Q: The target is a transposase from Pseudomonadota, possibly a single domain of it: MTKKSRRTHSQAFKAKVALGAVIGDKTLAELAHLFDVHPDEIRIWKNQLLEGAAGVFGHDKTSAET

The starting binder is an antibody Fv: VH: QVQLVQSGAEVKKPGASVKVSCKASGYTSTSNLFHWVRQAPGQGLEWMGYINLKNGITNYHQNFKDRVTMTRDTSISTAYMELSRLRSDDTAVYYCARARFDRDMTFGFVPWGQGTTVTVSS VL: DIVMSQSPSSLSASVGDRVTITCKSSQSLLFSGYGINPLAWYQQKPGKSPKLLIYWASDRASGVPDRFSGSGSGTDFTLTISSLQPEDFATYYCQQISLYSTFGQGTKLEIK

Predicted starting complex, target first:
Amino acid sequence: MTKKSRRTHSQAFKAKVALGAVIGDKTLAELAHLFDVHPDEIRIWKNQLLEGAAGVFGHDKTSAET
Amino acid sequence: QVQLVQSGAEVKKPGASVKVSCKASGYTSTSNLFHWVRQAPGQGLEWMGYINLKNGITNYHQNFKDRVTMTRDTSISTAYMELSRLRSDDTAVYYCARARFDRDMTFGFVPWGQGTTVTVSS
Amino acid sequence: DIVMSQSPSSLSASVGDRVTITCKSSQSLLFSGYGINPLAWYQQKPGKSPKLLIYWASDRASGVPDRFSGSGSGTDFTLTISSLQPEDFATYYCQQISLYSTFGQGTKLEIK
């Protein structure tokens, strides 16, 4: 799998970059530069990850702990 | 190549405070977060929290929230961790570490500082 | 908090042995449904800082020998050393990395 700026990225690559955006240690611009990806794509991936994570943990996020 | 150099060992009495520094040197990091992790003698690693060096936002583990203060000085690329109201069970090696998230997708704490031994004894 | 539980707490083994250390999280690690797990493994020798071995559950860090491998997803993770070497006797920690981080309590690997 290539790291160059391409239109097609693996689901795993998108998820890793999206997690970086969610954690917030880098801005979208910093991530875009680092991975040679447009910041709008990273924003889309971030939102997809957040929506998927909410669904995975069910309907009550505050009760995810035992 | 980034290195983290921590301040020297400290000996404190119960009730005092300690402030440990962690200076980043070398090329600027691809991560803004400085994490603090401690290790009591013979025990495991205990995450204390982080500070974002760029914006100063902190996140403290609940066990330390009332006693820890993390600060930074961006002009010298240095993070600080201060722990107040020290107890004998705060005796530990205190590490700083940076999260790495690079083009090669490395995702973990690299590098670590050399550790700062804090001894709290009456 | 996500609690990371390692087993065993300690073990003795001989050079050349295959060793398996497990790590269990109290809940599914964030993002496991997307084929990624933000789970790392560290090696620590006495008096030294921890050294990153594995990240994303199964990716080896630069310079780590291929006898170290990680596997698992969701809640159950494994570090395997396929043929133990003298320099591998150390304590091993798993770590989850999210908006906060937690470590397993450690597994001490001793020479038999």
């Amino acid at each position: 799998m290539t790291k160059k700026s391409r239109r097609t990225h693996s689901q795993a690559f998108k998820a890793k970059v999206a997690l970086g955006a969610v954690i917030g240690d880098k801005t979208l611009a910093e991530l875009a530069h680092l991975f040679d990806v447009h910041p709008d794509e990273i924003r889309i991936w971030k939102n997809q990850l957040l929506e998927g994570a909410a669904g995975v943990f069910g309907h009550d996020k505050t009760s995810a702990e035992t | 190549q980034v290195q983290l150099v921590q301040s020297g060992a400290e000996v404190k009495k119960p009730g005092a405070s300690v402030k440990v520094s962690c200076k980043a040197s070398g090329y600027t990091s691809t991560s803004n977060l400085f994490h603090w992790v401690r290790q009591a003698p013979g025990q495991g690693l205990e995450w204390m929290g982080y500070i974002n060096l760029k914006n100063g936002i902190t996140n403290y583990h609940q066990n330390f929230k009332d006693r820890v203060t993390m600060t930074r000085d961006t002009s010298i690329s240095t993070a600080y961790m201060e722990l107040s109201r020290l107890r004998s069970d705060d005796t530990a090696v205190y590490y700083c570490a940076r999260a790495r998230f690079d083009r090669d997708m490395t995702f973990g704490f690299v590098p670590w500082g050399q550790g700062t031994t804090v001894t709290v004894s009456s | 908090d996500i609690v990371m539980s390692q087993s065993p707490s300690s073990l003795s083994a001989s050079v050349g042995d295959r060793v398996t250390i497990t790590c269990k999280s109290s809940q599914s690690l964030l993002f496991s449904g997307y084929g990624i797990n933000p789970l790392a493994w560290y090696q620590q020798k006495p008096g030294k800082s921890p050294k990153l071995l594995i990240y994303w559950a199964s990716d080896r860090a630069s310079g780590v020998p291929d006898r170290f491998s990680g596997s698992g997803s969701g809640t159950d993770f494994t570090l395997t050393i396929s043929s133990l070497q003298p320099e591998d006797f150390a304590t091993y920690y798993c770590q989850q990395i999210s908006l906060y981080s937690t470590f397993g309590q450690g597994t001490k690997l001793e020479i038999k």

Where do they meet?

A: Mostly on the target's helices, where Leu19, Ile23, Phe35 and Leu49 help form a hydrophobic surface, and at a target loop carrying Asp25 and Lys26. The structures and binding outcomes here are all predictions, with no experimental measurements behind them. Binder residues are marked heavy or light and numbered sequentially along each chain.

Q: What does tyrosine in place of light Phe31 do?

A: The phenylalanine, in CDR-L1, rests against target Leu19 and Leu49. The variant is predicted to bind worse than the start. Tyrosine keeps both contacts, but the pose shifts, perhaps because its hydroxyl is awkward to accommodate among nonpolar side chains.

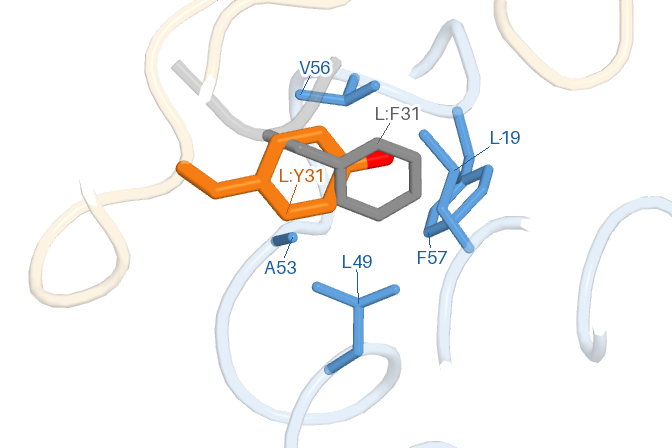
Tyrosine (orange) in place of light Phe31 (gray), with target residues including Leu19 and Leu49 in blue. Here and below, any dashes link polar atoms that lie close in one sampled model; some don't hold up in repeat predictions, and the text doesn't count them.

Q: And tryptophan in place of heavy Arg103?

A: This CDR-H3 arginine lies against target Leu34 and hydrogen-bonds to its backbone. Tryptophan makes a far poorer predicted binder. No reliable pose emerges, but a rigid ring may be unable to reproduce the bond that the long, flexible arginine makes.

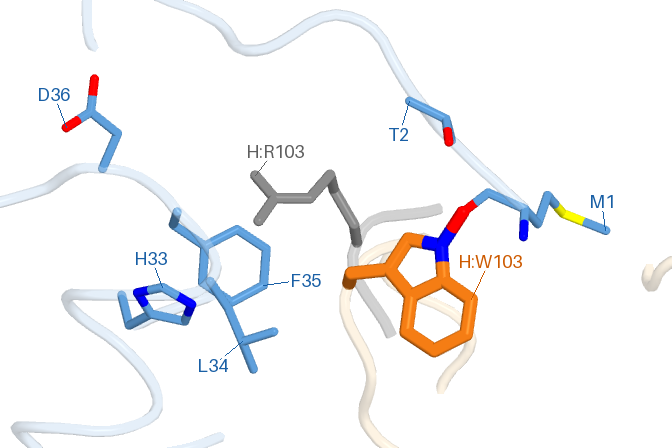
Tryptophan in place of heavy Arg103, with target His33, Leu34 and Phe35.

Q: What about glutamine in place of light Trp56?

A: The tryptophan, in CDR-L2, covers target Lys16 and Leu19. With glutamine the design is predicted to bind worse. Its contacts are uncertain; it probably lacks the broad surface that suits leucine and the hydrocarbon part of lysine.

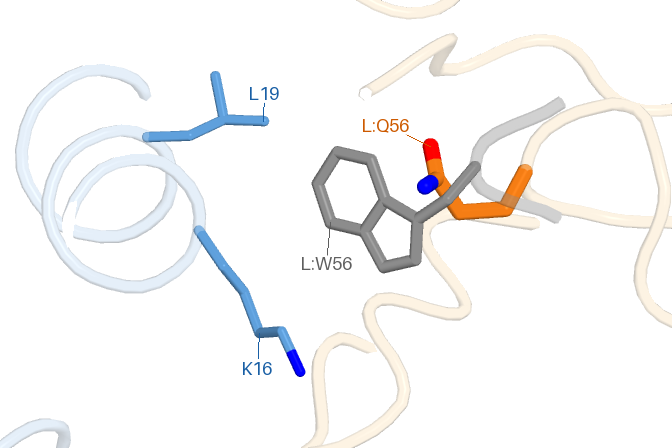
Glutamine in place of light Trp56, with target Lys16 and Leu19.

Q: How does phenylalanine in place of light Tyr34 fare?

A: The tyrosine, in CDR-L1, touches target Gln11, Ala15 and Leu49. Predicted binding is about the same, so the start remains the parent sequence. Phenylalanine retains Ala15 and Leu49 but loses Gln11, suggesting that the hydroxyl adds little.

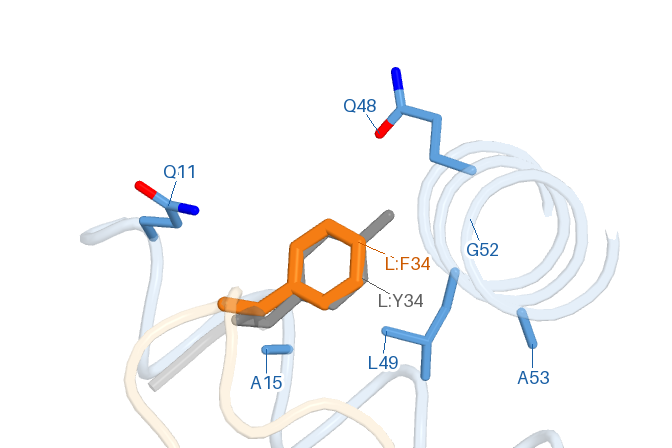
Phenylalanine in place of light Tyr34, with target Gln11, Ala15 and Leu49.

Q: What happens with valine in place of heavy Asp102?

A: This CDR-H3 aspartate only grazes target Leu34 and Phe35. The variant is predicted to bind far worse and cannot be placed with confidence. Such faint contacts do not explain the loss.

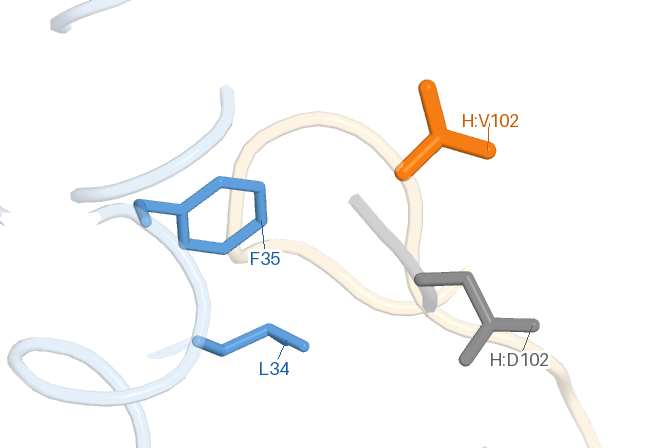
Valine in place of heavy Asp102, overlaid on the parent pose, with target Leu34 and Phe35.

Q: And serine in place of light Tyr34?

A: The tyrosine again starts out against target Gln11, Ala15 and Leu49. Serine gives a far poorer predicted binder, with no dependable pose. Since phenylalanine is tolerated and a small hydroxyl-bearing side chain is not, the ring appears to be what matters.

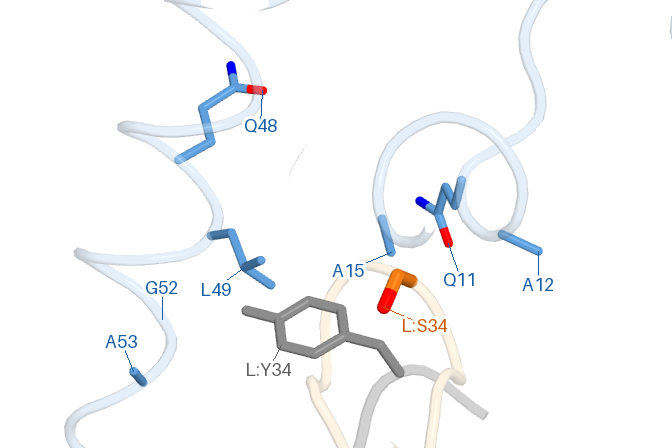
Serine in place of light Tyr34, with target Gln11, Ala15 and Leu49.

Q: What does a round with methionine in place of heavy Arg103 show?

A: It removes the arginine that touches target Leu34 and bonds to its backbone. The design is predicted to bind much worse, and its placement is unclear. Methionine is long and flexible but has no side-chain hydrogen-bond donor, so reach alone seems insufficient.

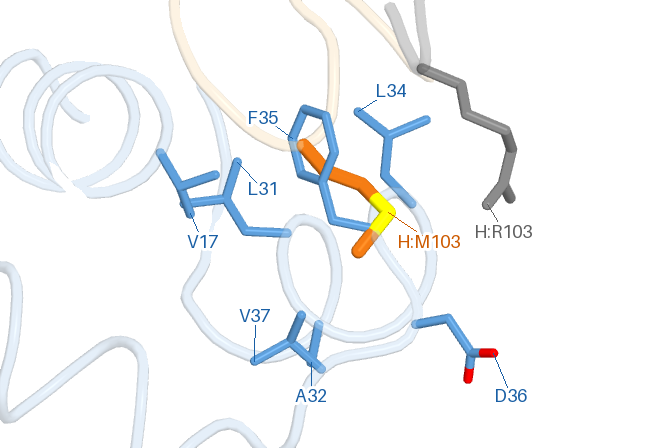
Methionine in place of heavy Arg103, overlaid on the parent pose, with target Leu31, Leu34 and Phe35.

Q: And tyrosine in place of heavy Arg103?

A: The same contacts with target Leu34 are at stake. This is a far poorer predicted binder, again without a trustworthy pose. Tyrosine and tryptophan can both donate hydrogen bonds, so arginine's particular geometry or positive charge is probably important.

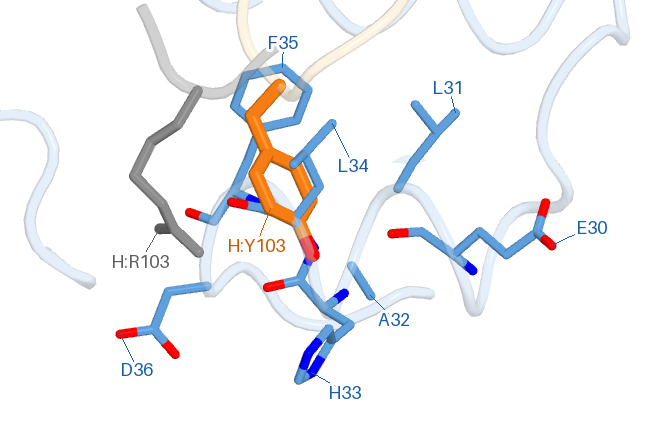
Tyrosine in place of heavy Arg103, overlaid on the parent pose, with target His33, Leu34 and Phe35.

Q: What about lysine in place of light Trp56?

A: The tryptophan lies across target Lys16 and Leu19. With lysine the design is predicted to bind far worse. Its contacts cannot be assigned, but lysine removes the ring, as glutamine does, and may also repel target Lys16.

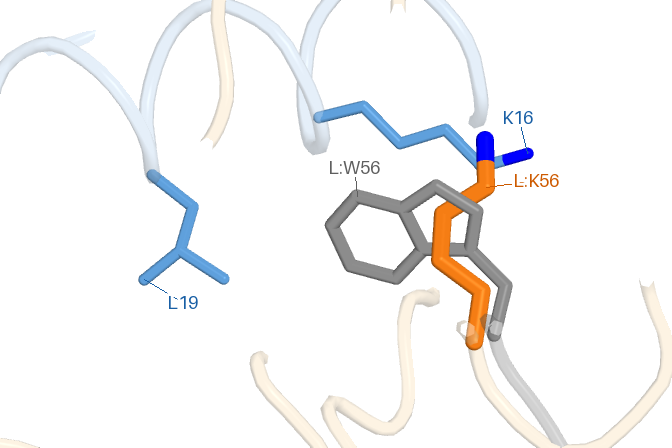
Lysine in place of light Trp56, overlaid on the parent pose, with target Lys16 and Leu19.

Q: How does glutamine in place of light Phe31 compare?

A: The phenylalanine meets target Leu19 and Leu49. Glutamine yields a much poorer predicted binder, with no settled pose. A polar amide is probably a poor partner for these leucines, which fits the milder loss with tyrosine.

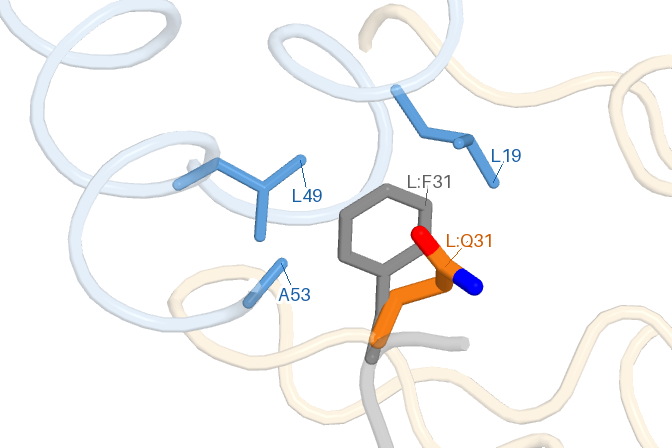
Glutamine in place of light Phe31, overlaid on the parent pose, with target Leu19, Leu49 and Ala53.

Q: And serine in place of heavy Asp102?

A: The aspartate just brushes target Leu34 and Phe35. This variant is predicted to bind far worse, and its pose is unresolved. With both polar serine and nonpolar valine faring badly, aspartate may help shape CDR-H3, though the target contacts cannot establish that.

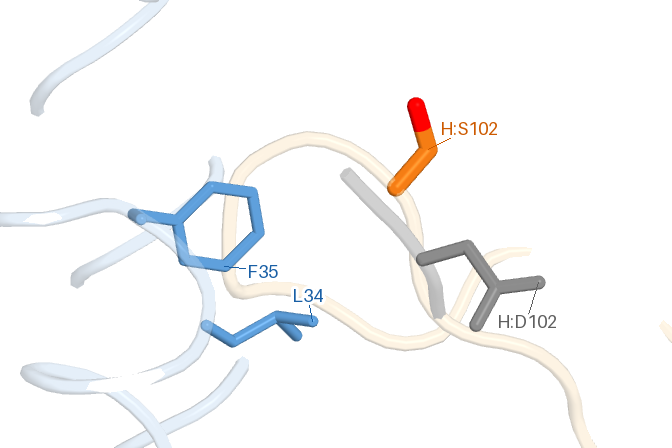
Serine in place of heavy Asp102, overlaid on the parent pose, with target Leu34 and Phe35.

Q: What does arginine in place of heavy Asn32 do?

A: This CDR-H1 asparagine sits against target Asp25 and hydrogen-bonds to its backbone. The variant is a better predicted binder and becomes the parent sequence. Arginine stays against Asp25, hydrogen-bonds to it through its own backbone, and forms a salt bridge with target Glu30. Heavy Thr30 also gains a hydrogen bond to target Lys26. The likely benefit is a positive side chain long enough to reach the glutamate while the hold on the loop is preserved.

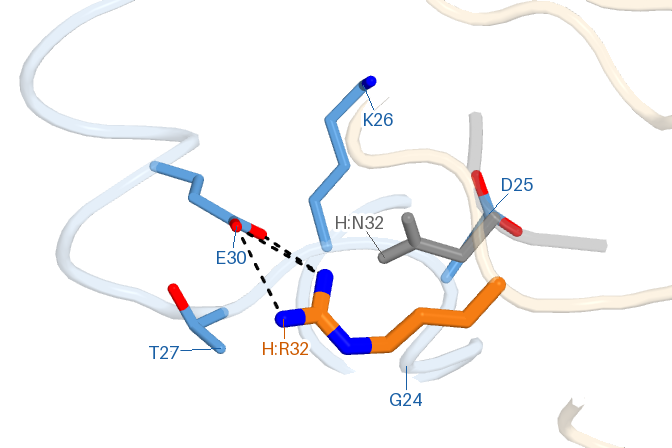
Arginine in place of heavy Asn32, with target Asp25, Lys26 and Glu30.

Q: And leucine in place of heavy Ala99?

A: The alanine, in CDR-H3, scarcely reaches target Asp25. The design is predicted to bind better, so this replacement joins heavy Arg32 in the parent sequence. Leucine nestles against target Ile23. Elsewhere, the backbone of heavy Phe101 gains a hydrogen bond to target Lys26, while heavy Thr30 loses its recently gained one. Added hydrophobic contact plausibly explains the gain, though the rearranged bonds may contribute.

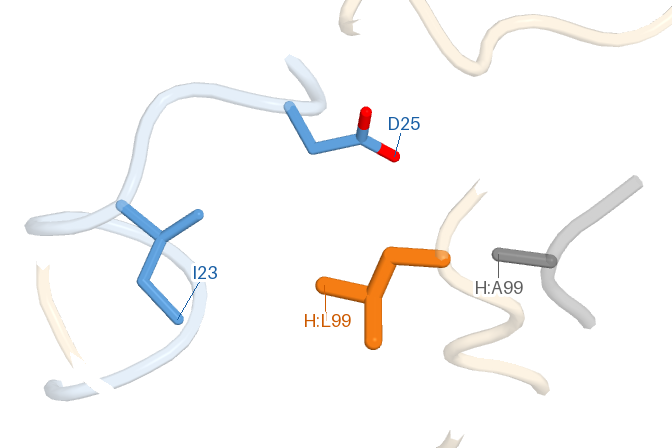
Leucine in place of heavy Ala99, with target Ile23 and Asp25.

Q: What happens in the round with glycine in place of heavy Asn52?

A: This CDR-H2 asparagine makes only glancing contact with target Gly24. Predicted binding is essentially unchanged, and the parent sequence keeps asparagine. Glycine has no persistent target contact, suggesting that this side chain contributes little.

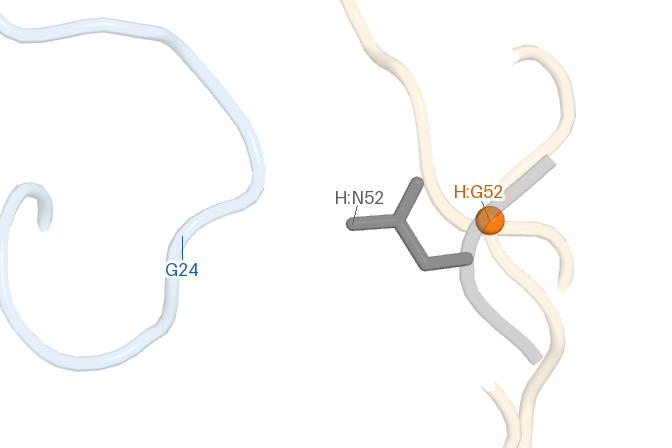
Glycine in place of heavy Asn52, with target Gly24.

Q: What about arginine in place of light Ile36?

A: The isoleucine, in CDR-L1, fits against target Ala12, Ala15 and Lys16. Arginine makes a far poorer predicted binder, with no reliable pose. A long, charged side chain probably fits badly against the alanines and may repel the lysine.

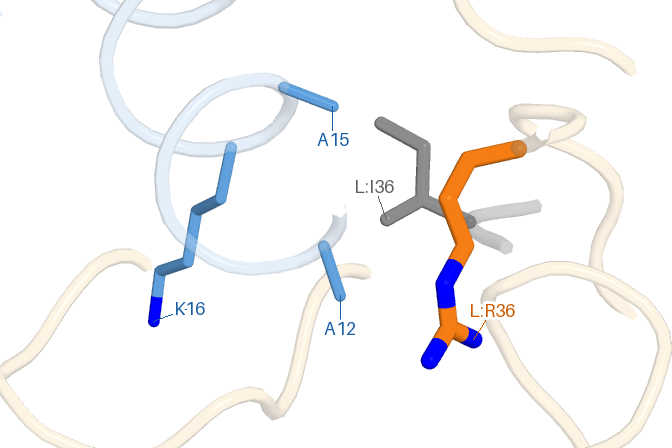
Arginine in place of light Ile36, with target Ala12, Ala15 and Lys16.

Q: And tryptophan in place of heavy Phe101?

A: This CDR-H3 phenylalanine sits among target Val17, Gly20, Leu31 and Phe35, with its backbone bonded to target Lys26. The variant is predicted to bind worse. Tryptophan keeps all those contacts and also leans on Lys26, so lost contacts are not the explanation; the larger ring may crowd the pocket.

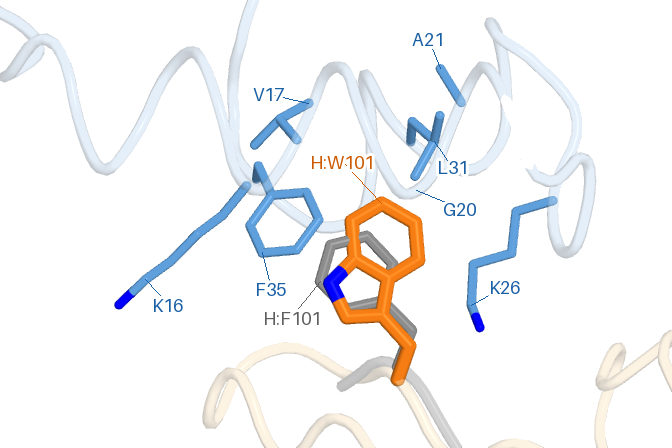
Tryptophan in place of heavy Phe101, with target Val17, Gly20, Lys26, Leu31 and Phe35.

Q: Which design comes out best overall?

A: The one with arginine in place of heavy Asn32 and leucine in place of heavy Ala99. It is a far better predicted binder than the start, and its interface is modelled with moderate confidence.

Its sequence is: VH: QVQLVQSGAEVKKPGASVKVSCKASGYTSTSRLFHWVRQAPGQGLEWMGYINLKNGITNYHQNFKDRVTMTRDTSISTAYMELSRLRSDDTAVYYCARLRFDRDMTFGFVPWGQGTTVTVSS VL: DIVMSQSPSSLSASVGDRVTITCKSSQSLLFSGYGINPLAWYQQKPGKSPKLLIYWASDRASGVPDRFSGSGSGTDFTLTISSLQPEDFATYYCQQISLYSTFGQGTKLEIK

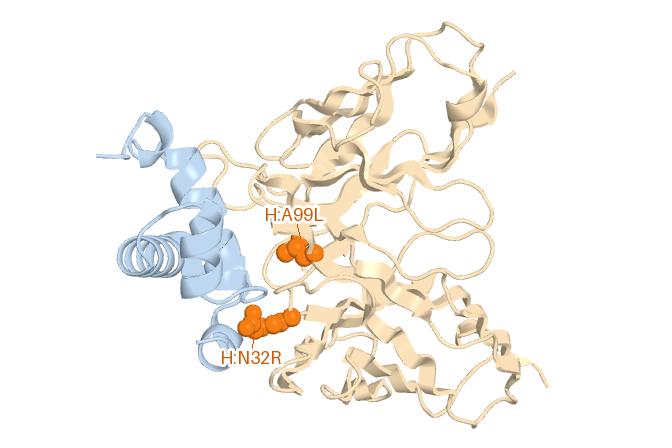
The whole final complex, with the target pale blue, the binder pale orange, and heavy Arg32 and heavy Leu99 as orange spheres.

Q: What does this target want from a binder?

A: The predictions favor well-fitted hydrophobic side chains over the helices: phenylalanine at heavy 101 and light 31, tryptophan at light 56, isoleucine at light 36, tyrosine or phenylalanine at light 34, and leucine at heavy 99 to reach target Ile23. Heavy Met105 and Phe107 also cover this surface, though no replacement tests them.

Among polar residues, they favor arginine at heavy 32, beside target Asp25 and Glu30, and at heavy 103, bonded to the backbone of target Leu34. They also favor keeping heavy Asp102 despite its slight contact.

They argue against polar replacements for light Phe31, removing the rings at light 34 or 56, enlarging heavy Phe101, and putting positive charge beside target Lys16.